The target is a DUF1858 domain-containing protein from Clostridia.

Target sequence: MTGNLRERVVPLQITKDLSIMDVLRAYPQVRPVFIRHGMGCLECMGAMDETIASGARMHGLDLDQLLKDLNEAIKNRDQE

Starting minibinder sequence: SRRRRIERLFRKYRRPIMRIARKYRRSLRRMKRQLKKYVILMVLMGEPTAQELGRSDDEIDEIADIWLEMAREELNN

Structure prediction before any mutation:
Amino acid sequence: MTGNLRERVVPLQITKDLSIMDVLRAYPQVRPVFIRHGMGCLECMGAMDETIASGARMHGLDLDQLLKDLNEAIKNRDQE
Amino acid sequence: SRRRRIERLFRKYRRPIMRIARKYRRSLRRMKRQLKKYVILMVLMGEPTAQELGRSDDEIDEIADIWLEMAREELNN
């Protein structure tokens, strides 16, 4: 099989050490989850390659709840 | 004009842009790379002007180039 076009590796679940940018690229539907948890302020964003764990710590967020909400968002009916 | 909109976007986010520029002031290559990452983040997070202006990698690269020029001018003051 000639394989796929230039496919990006897409994680099967969202874990604390993944880059926020990579998760947003793979699953654009998680954007509202980040915004709901208070990570929607572009002026407040830290380093551009920040992990989910680091971002949650910098914003004082509940990491476990954030990860739960992110993973629920990628399991909805709109998956391919 | 497109350039004028890019300059206005710079001014709207001047504080975080200049924080990046100061942090990477010793390397224009690294500074541009980090500015481009910030433009990409703006598009991914839904900033409307960034989405309209940066619909392709080439357009995003152009925004980063203009911001690099503007940030360098401010660093020299």

All structures and outcomes described here are computed predictions, not experimental measurements.

## Mutant 1: G46D

Binder G46, in the loop after helix 2, only grazes target R31. G46D is predicted to make binding weaker than in the starting design. The mutant has no reliably modelled position on the target. Although an aspartate could in principle pair with arginine, the loop may need glycine's small size or backbone freedom. The starting design remains the current lead.

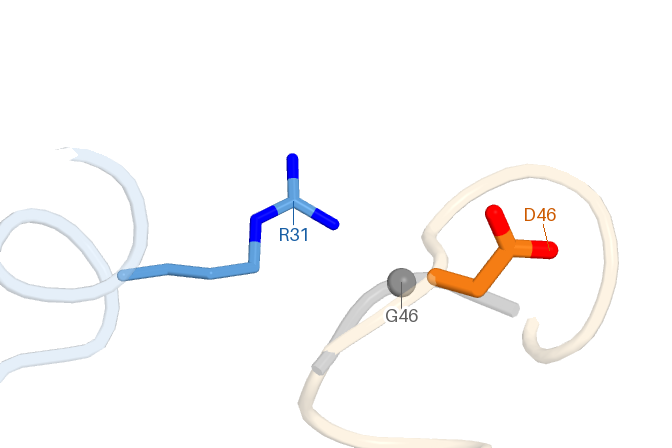
G46D beside target R31, with the old side chain in gray, the new one in orange and target residues in blue. The close-ups each come from a single predicted structure, whose polar contacts are dashed; only those that persist from model to model count as bonds in the text.

## Mutant 2: K12Q

K12, on binder helix 1, makes marginal contact with target E43. With K12Q, the binder is expected to hold the target much as the current lead does. Glutamine is just as peripheral, which suggests that the lysine's charge contributes little here. The mutation is not kept.

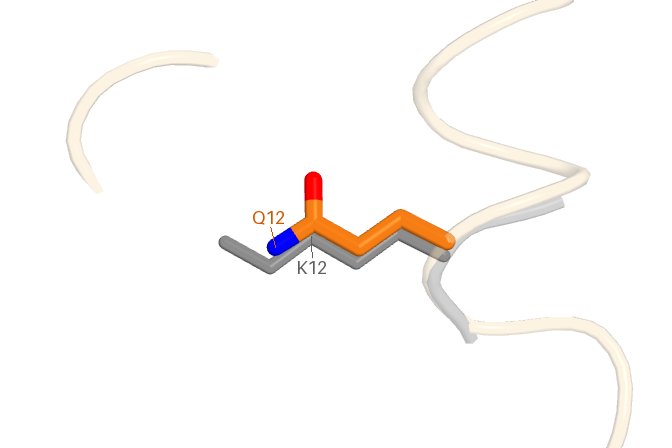
K12Q, with no target residue near enough to be drawn.

## Mutant 3: L41Y

L41, on binder helix 2, rests against target L42, M45 and M48. The L41Y variant is predicted to bind more avidly than the current lead. Tyrosine keeps target L42 and M48 and trades M45 for M21 and A47. Elsewhere, binder P16 and I20 pick up target M45, and binder K37 reaches target M21. A broad aromatic ring probably fills this methionine-rich patch better than leucine does. This mutant becomes the current lead.

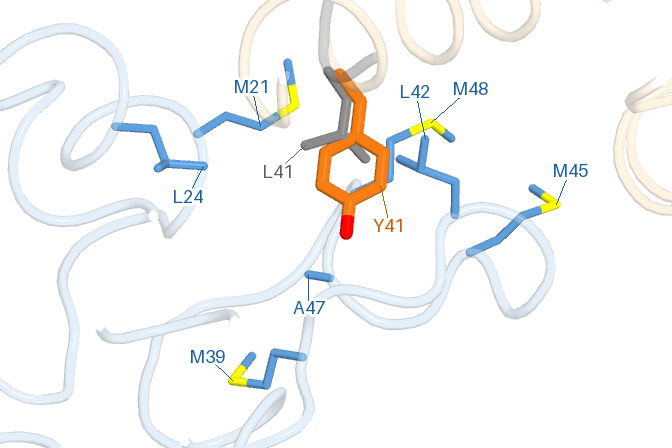
L41Y among target M21, L42, M45, A47 and M48.

## Mutant 4: P16V+Q34R

Binder P16, on helix 1, lies against target E43 and M45, while binder Q34, on helix 2, brushes target M48 and D49. P16V+Q34R makes predicted binding stronger. Valine keeps the proline's partners, and arginine forms a salt bridge with target D49. Binder M45 gains target G40, while binder Y38 loses target M45. The charge pair may help, as may removing a proline from a helix, but this comparison cannot separate the two. Both mutations pass into the current lead.

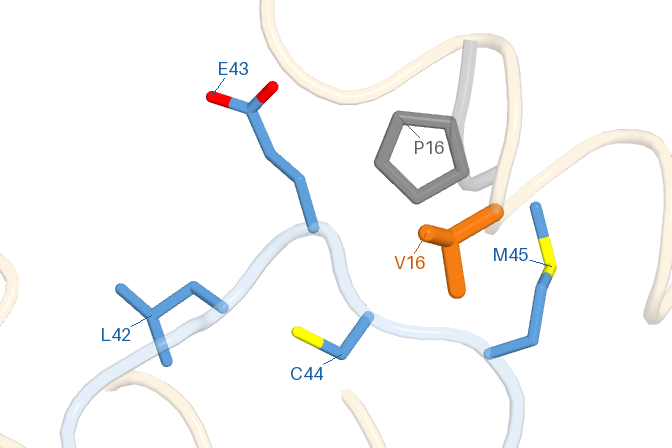
P16V near target L42, E43, C44 and M45.

## Mutant 5: Y41L

Y41L restores the binder's original leucine where tyrosine contacts target M21, L42, A47 and M48. With this mutation, the binder is predicted to hold the target far more loosely. Leucine reaches only target L42 and M45. Despite some new contacts nearby, binder V16 and R19 lose target M45, and binder L44 loses target M21. The ring therefore seems to help seat both helices. Y41 stays.

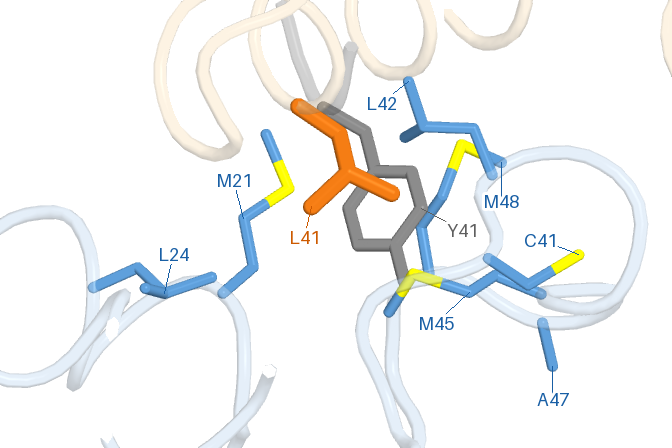
Y41L surrounded by target M21, L42, M45, A47 and M48.

## Mutant 6: K37R+Q51Y

K37, on binder helix 2, lies along target M21 and M48 and forms a salt bridge with D49. Binder Q51, on helix 3, skims target R31. The K37R+Q51Y variant is expected to bind less avidly than the current lead. Arginine keeps the lysine's contacts and adds a hydrogen bond to the backbone of target M48, a residue that binder I20 now also meets. The new tyrosine finds no lasting partner. These contacts do not explain the decline, and neither mutation is kept.

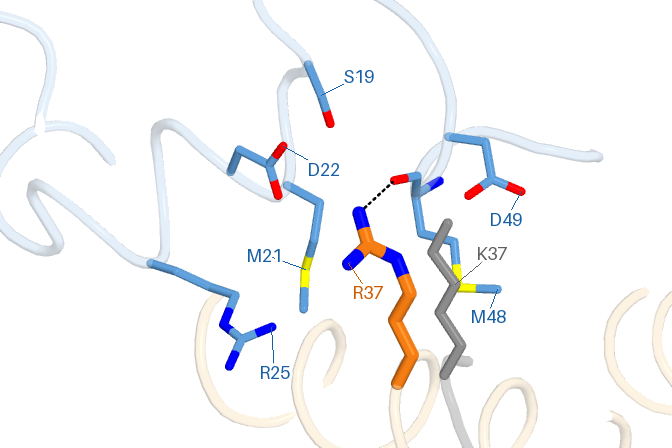
K37R beside target M21, M48 and D49.

## Mutant 7: Y41L+M45Y

Binder Y41 contacts target M21, L42, A47 and M48. One helical turn along, binder M45 touches target L24, G40 and L42. Y41L+M45Y makes computed binding much weaker. The binder shifts, and its Y45 adds target M39 and M45, with a hydrogen bond to the M39 backbone. Leucine again reaches only target L42 and M45, and binder V16 and R19 lose target M45. Because Y41L alone is already very costly, the effect of M45Y remains uncertain. Both are discarded.

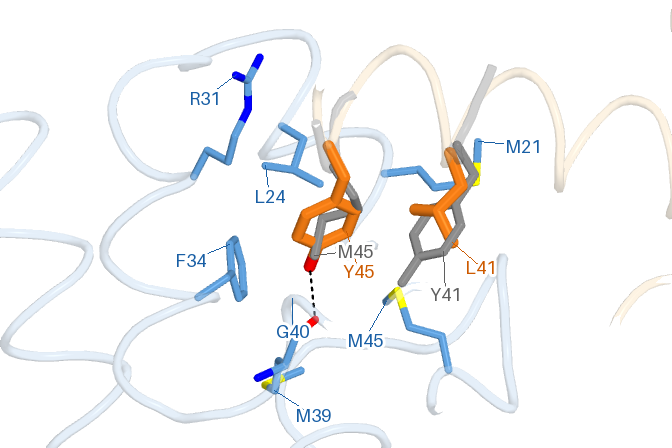
Y41L+M45Y with target M21, L24, M39, G40 and M45.

## Mutant 8: M45E

Here binder M45, which nestles against target L24, G40 and L42, changes alone. With M45E, the modelled hold on the target is far looser, and no dependable bound arrangement emerges. A likely reason is that glutamate would have to shed water to enter a largely nonpolar site suited to methionine. The current lead is unchanged.

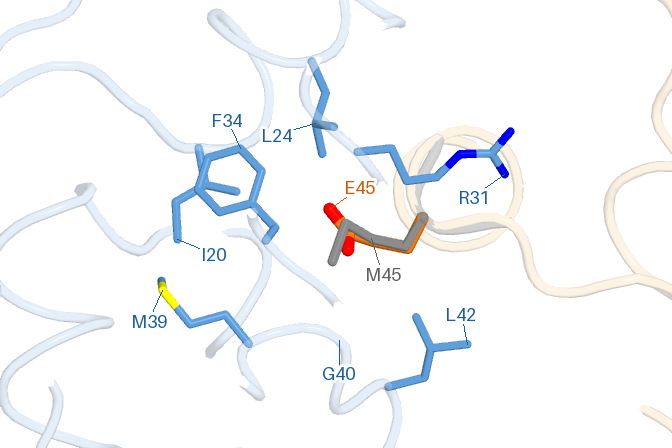
M45E, overlaid on the earlier design's pose, near target L24, F34, G40 and L42.

## Mutant 9: V43E+L44M

Near the end of binder helix 2, V43 scarcely reaches target R31, while binder L44 presses against target M21, L24 and R25. The V43E+L44M variant is predicted to bind less avidly than the current lead. Glutamate makes no persistent contact, and methionine keeps target L24 and R25 but loses M21. Binder V16 also loses target M45. Poorer packing may be responsible, though neither mutation can be singled out. Both are dropped.

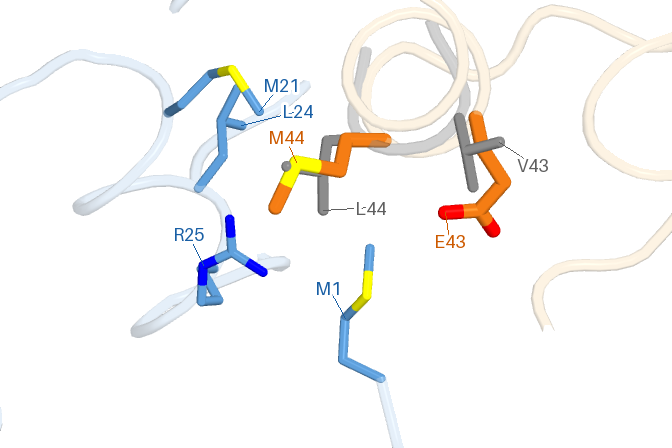
V43E+L44M with target M21, L24 and R25.

## Mutant 10: K37L+L44W

Binder K37 touches target M21 and M48 and pairs with D49, while binder L44 contacts target M21, L24 and R25. K37L+L44W is predicted to make binding much weaker. The mutant cannot be placed on the target with confidence. Leucine cannot form the salt bridge, and tryptophan may be too bulky for its site, so either or both could be at fault. Neither is carried forward.

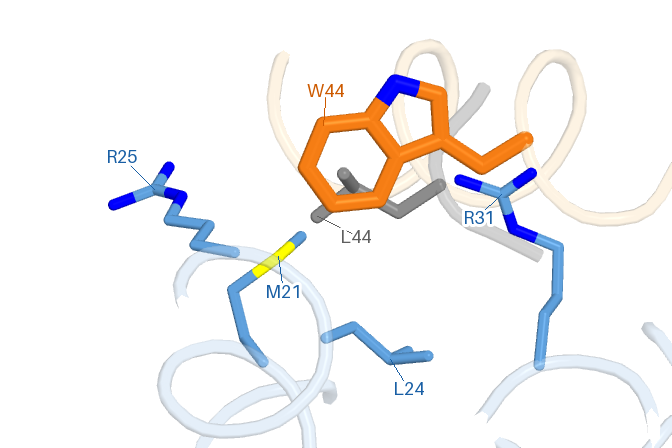
L44W beside target M21, L24, R25 and R31.

## Mutant 11: R34Y

R34, on binder helix 2, forms a salt bridge with target D49. With R34Y, the binder is expected to grip the target more loosely. Tyrosine only brushes target M48 and D49, and binder M45 loses target G40. This single mutation suggests that the charge pair is useful, although it does not reveal what P16V contributes in mutant 4. R34 stays.

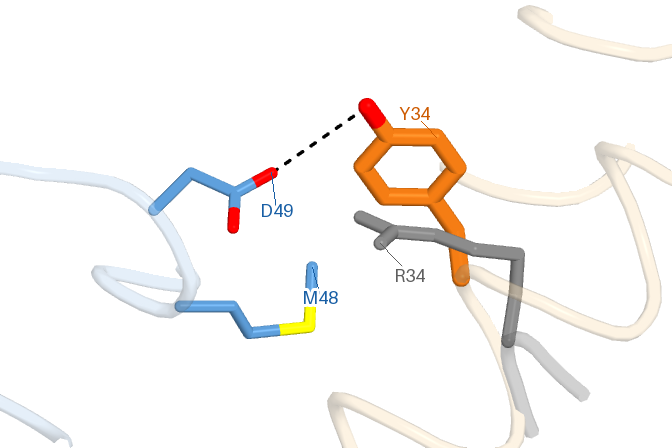
R34Y next to target M48 and D49.

## Mutant 12: E47R

Binder E47, in the loop after helix 2, leans on target L42. The E47R variant is predicted to bind far less avidly than the current lead, and its placement on the target is uncertain. Contact with a leucine does not readily explain so large an effect. Reversing the charge might disturb the loop or interactions within the arginine-rich binder. E47 is retained.

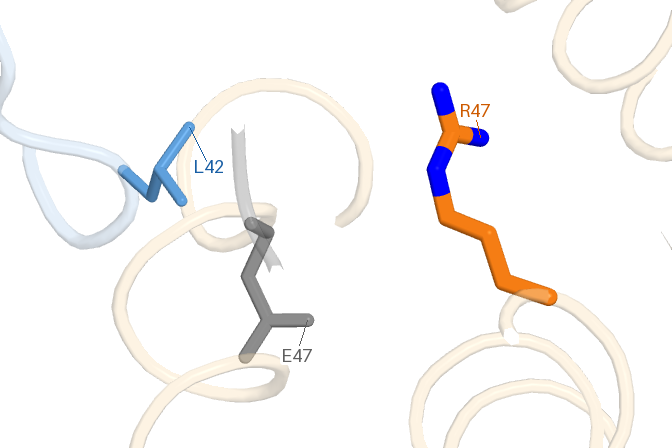
E47R, overlaid on the earlier design's pose, beside target L42.

## Mutant 13: Y41F

Y41F removes the hydroxyl from the binder ring that sits among target M21, L42, A47 and M48. The mutation makes predicted binding essentially no different. Phenylalanine keeps the same partners. Set beside the leucine mutants, this suggests that tyrosine's advantage comes from its ring, with the hydroxyl adding little. The current lead keeps Y41.

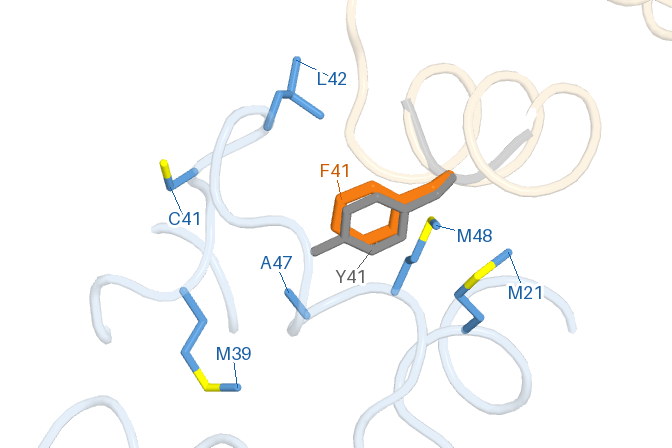
Y41F among target M21, L42, A47 and M48.

## Mutant 14: I40E

I40, on binder helix 2, rests against target M21. With I40E, the binder is predicted to hold the target far more tightly. Glutamate preserves that contact and adds a salt bridge with target R25. It probably suits this boundary between nonpolar and charged surface because its methylene groups can lie on the methionine while its carboxylate meets the arginine. This mutant becomes the current lead.

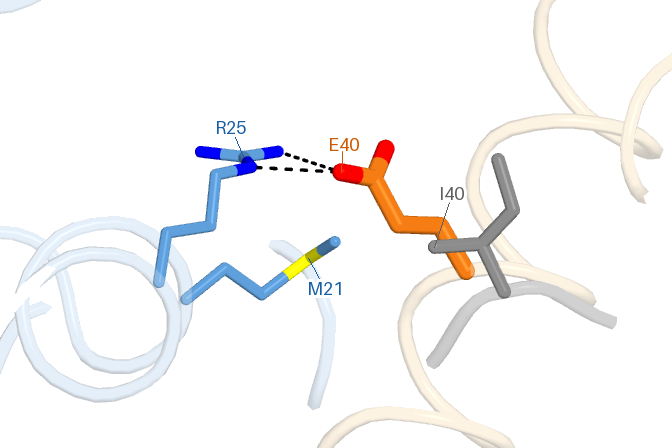
I40E with target M21 and R25.

## Mutant 15: L44I

In the current lead, L44 contacts target M21, L24 and R25, and its backbone forms a hydrogen bond with target R31. The L44I variant is expected to bind far less avidly. Isoleucine retains target L24 and R25 but loses both M21 and the hydrogen bond. Since the two side chains are isomers, shape is the likely cause. Methionine in mutant 9 also misses target M21, consistent with a site fitted to leucine. L44 stays.

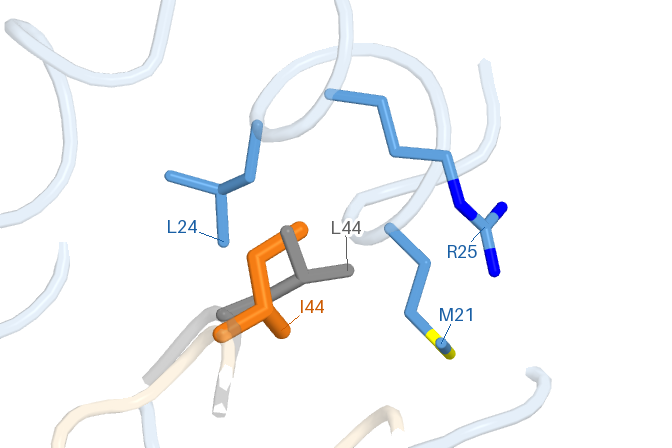
L44I against target M21, L24 and R25.

## Mutant 16: V16L+Y41D

Binder V16 touches target E43 and M45. Binder Y41 contacts target M21, L42, A47 and M48, and now also forms a hydrogen bond to the backbone of target C41. V16L+Y41D makes predicted binding much weaker, leaving no well-defined complex. Replacing the ring with a small, charged group in a nonpolar patch is a plausible cause, but V16L is not tested alone and may contribute. Neither mutation is kept.

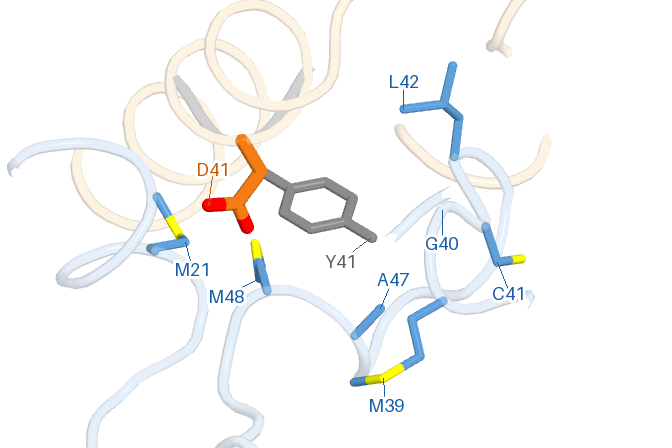
Y41D, overlaid on the earlier design's pose, among target M21, C41, L42, A47 and M48.

## The final design

The best design overall is mutant 14, which carries P16V+Q34R+I40E+L41Y. Its interface is modelled with confidence, and it is predicted to bind far more strongly than the starting design.

Final sequence: SRRRRIERLFRKYRRVIMRIARKYRRSLRRMKRRLKKYVEYMVLMGEPTAQELGRSDDEIDEIADIWLEMAREELNN

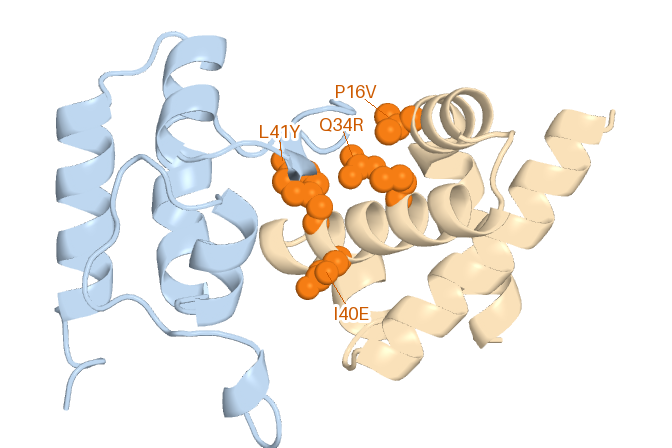
The final complex, with the target in pale blue, the binder in pale orange and the side chains that differ from the start as orange spheres.

## What this target wants

The predictions favor a closely fitted nonpolar core on binder helix 2. Position 41 does best with an aromatic ring, tyrosine or phenylalanine, against target M21, L42, A47 and M48. Binder position 44 favors leucine against target M21, L24 and R25, and methionine at binder position 45 suits target L24, F34, G40 and L42. Alongside, binder Y38 forms a hydrogen bond to the backbone of target L42, and helix 1, including Y13 and V16, covers target L42, E43 and M45.

Around this core, the predictions favor complementary charges: glutamate at binder position 40 for target R25, and arginine at 34 with lysine at 37 for target D49. In the binder, they disfavor an acidic side chain at 45 and probably at 41, leucine at 41, isoleucine at 44, tyrosine at 34, and the loop mutations G46D and E47R. A new charge appears most useful where it reaches an opposite charge while leaving the nonpolar packing intact.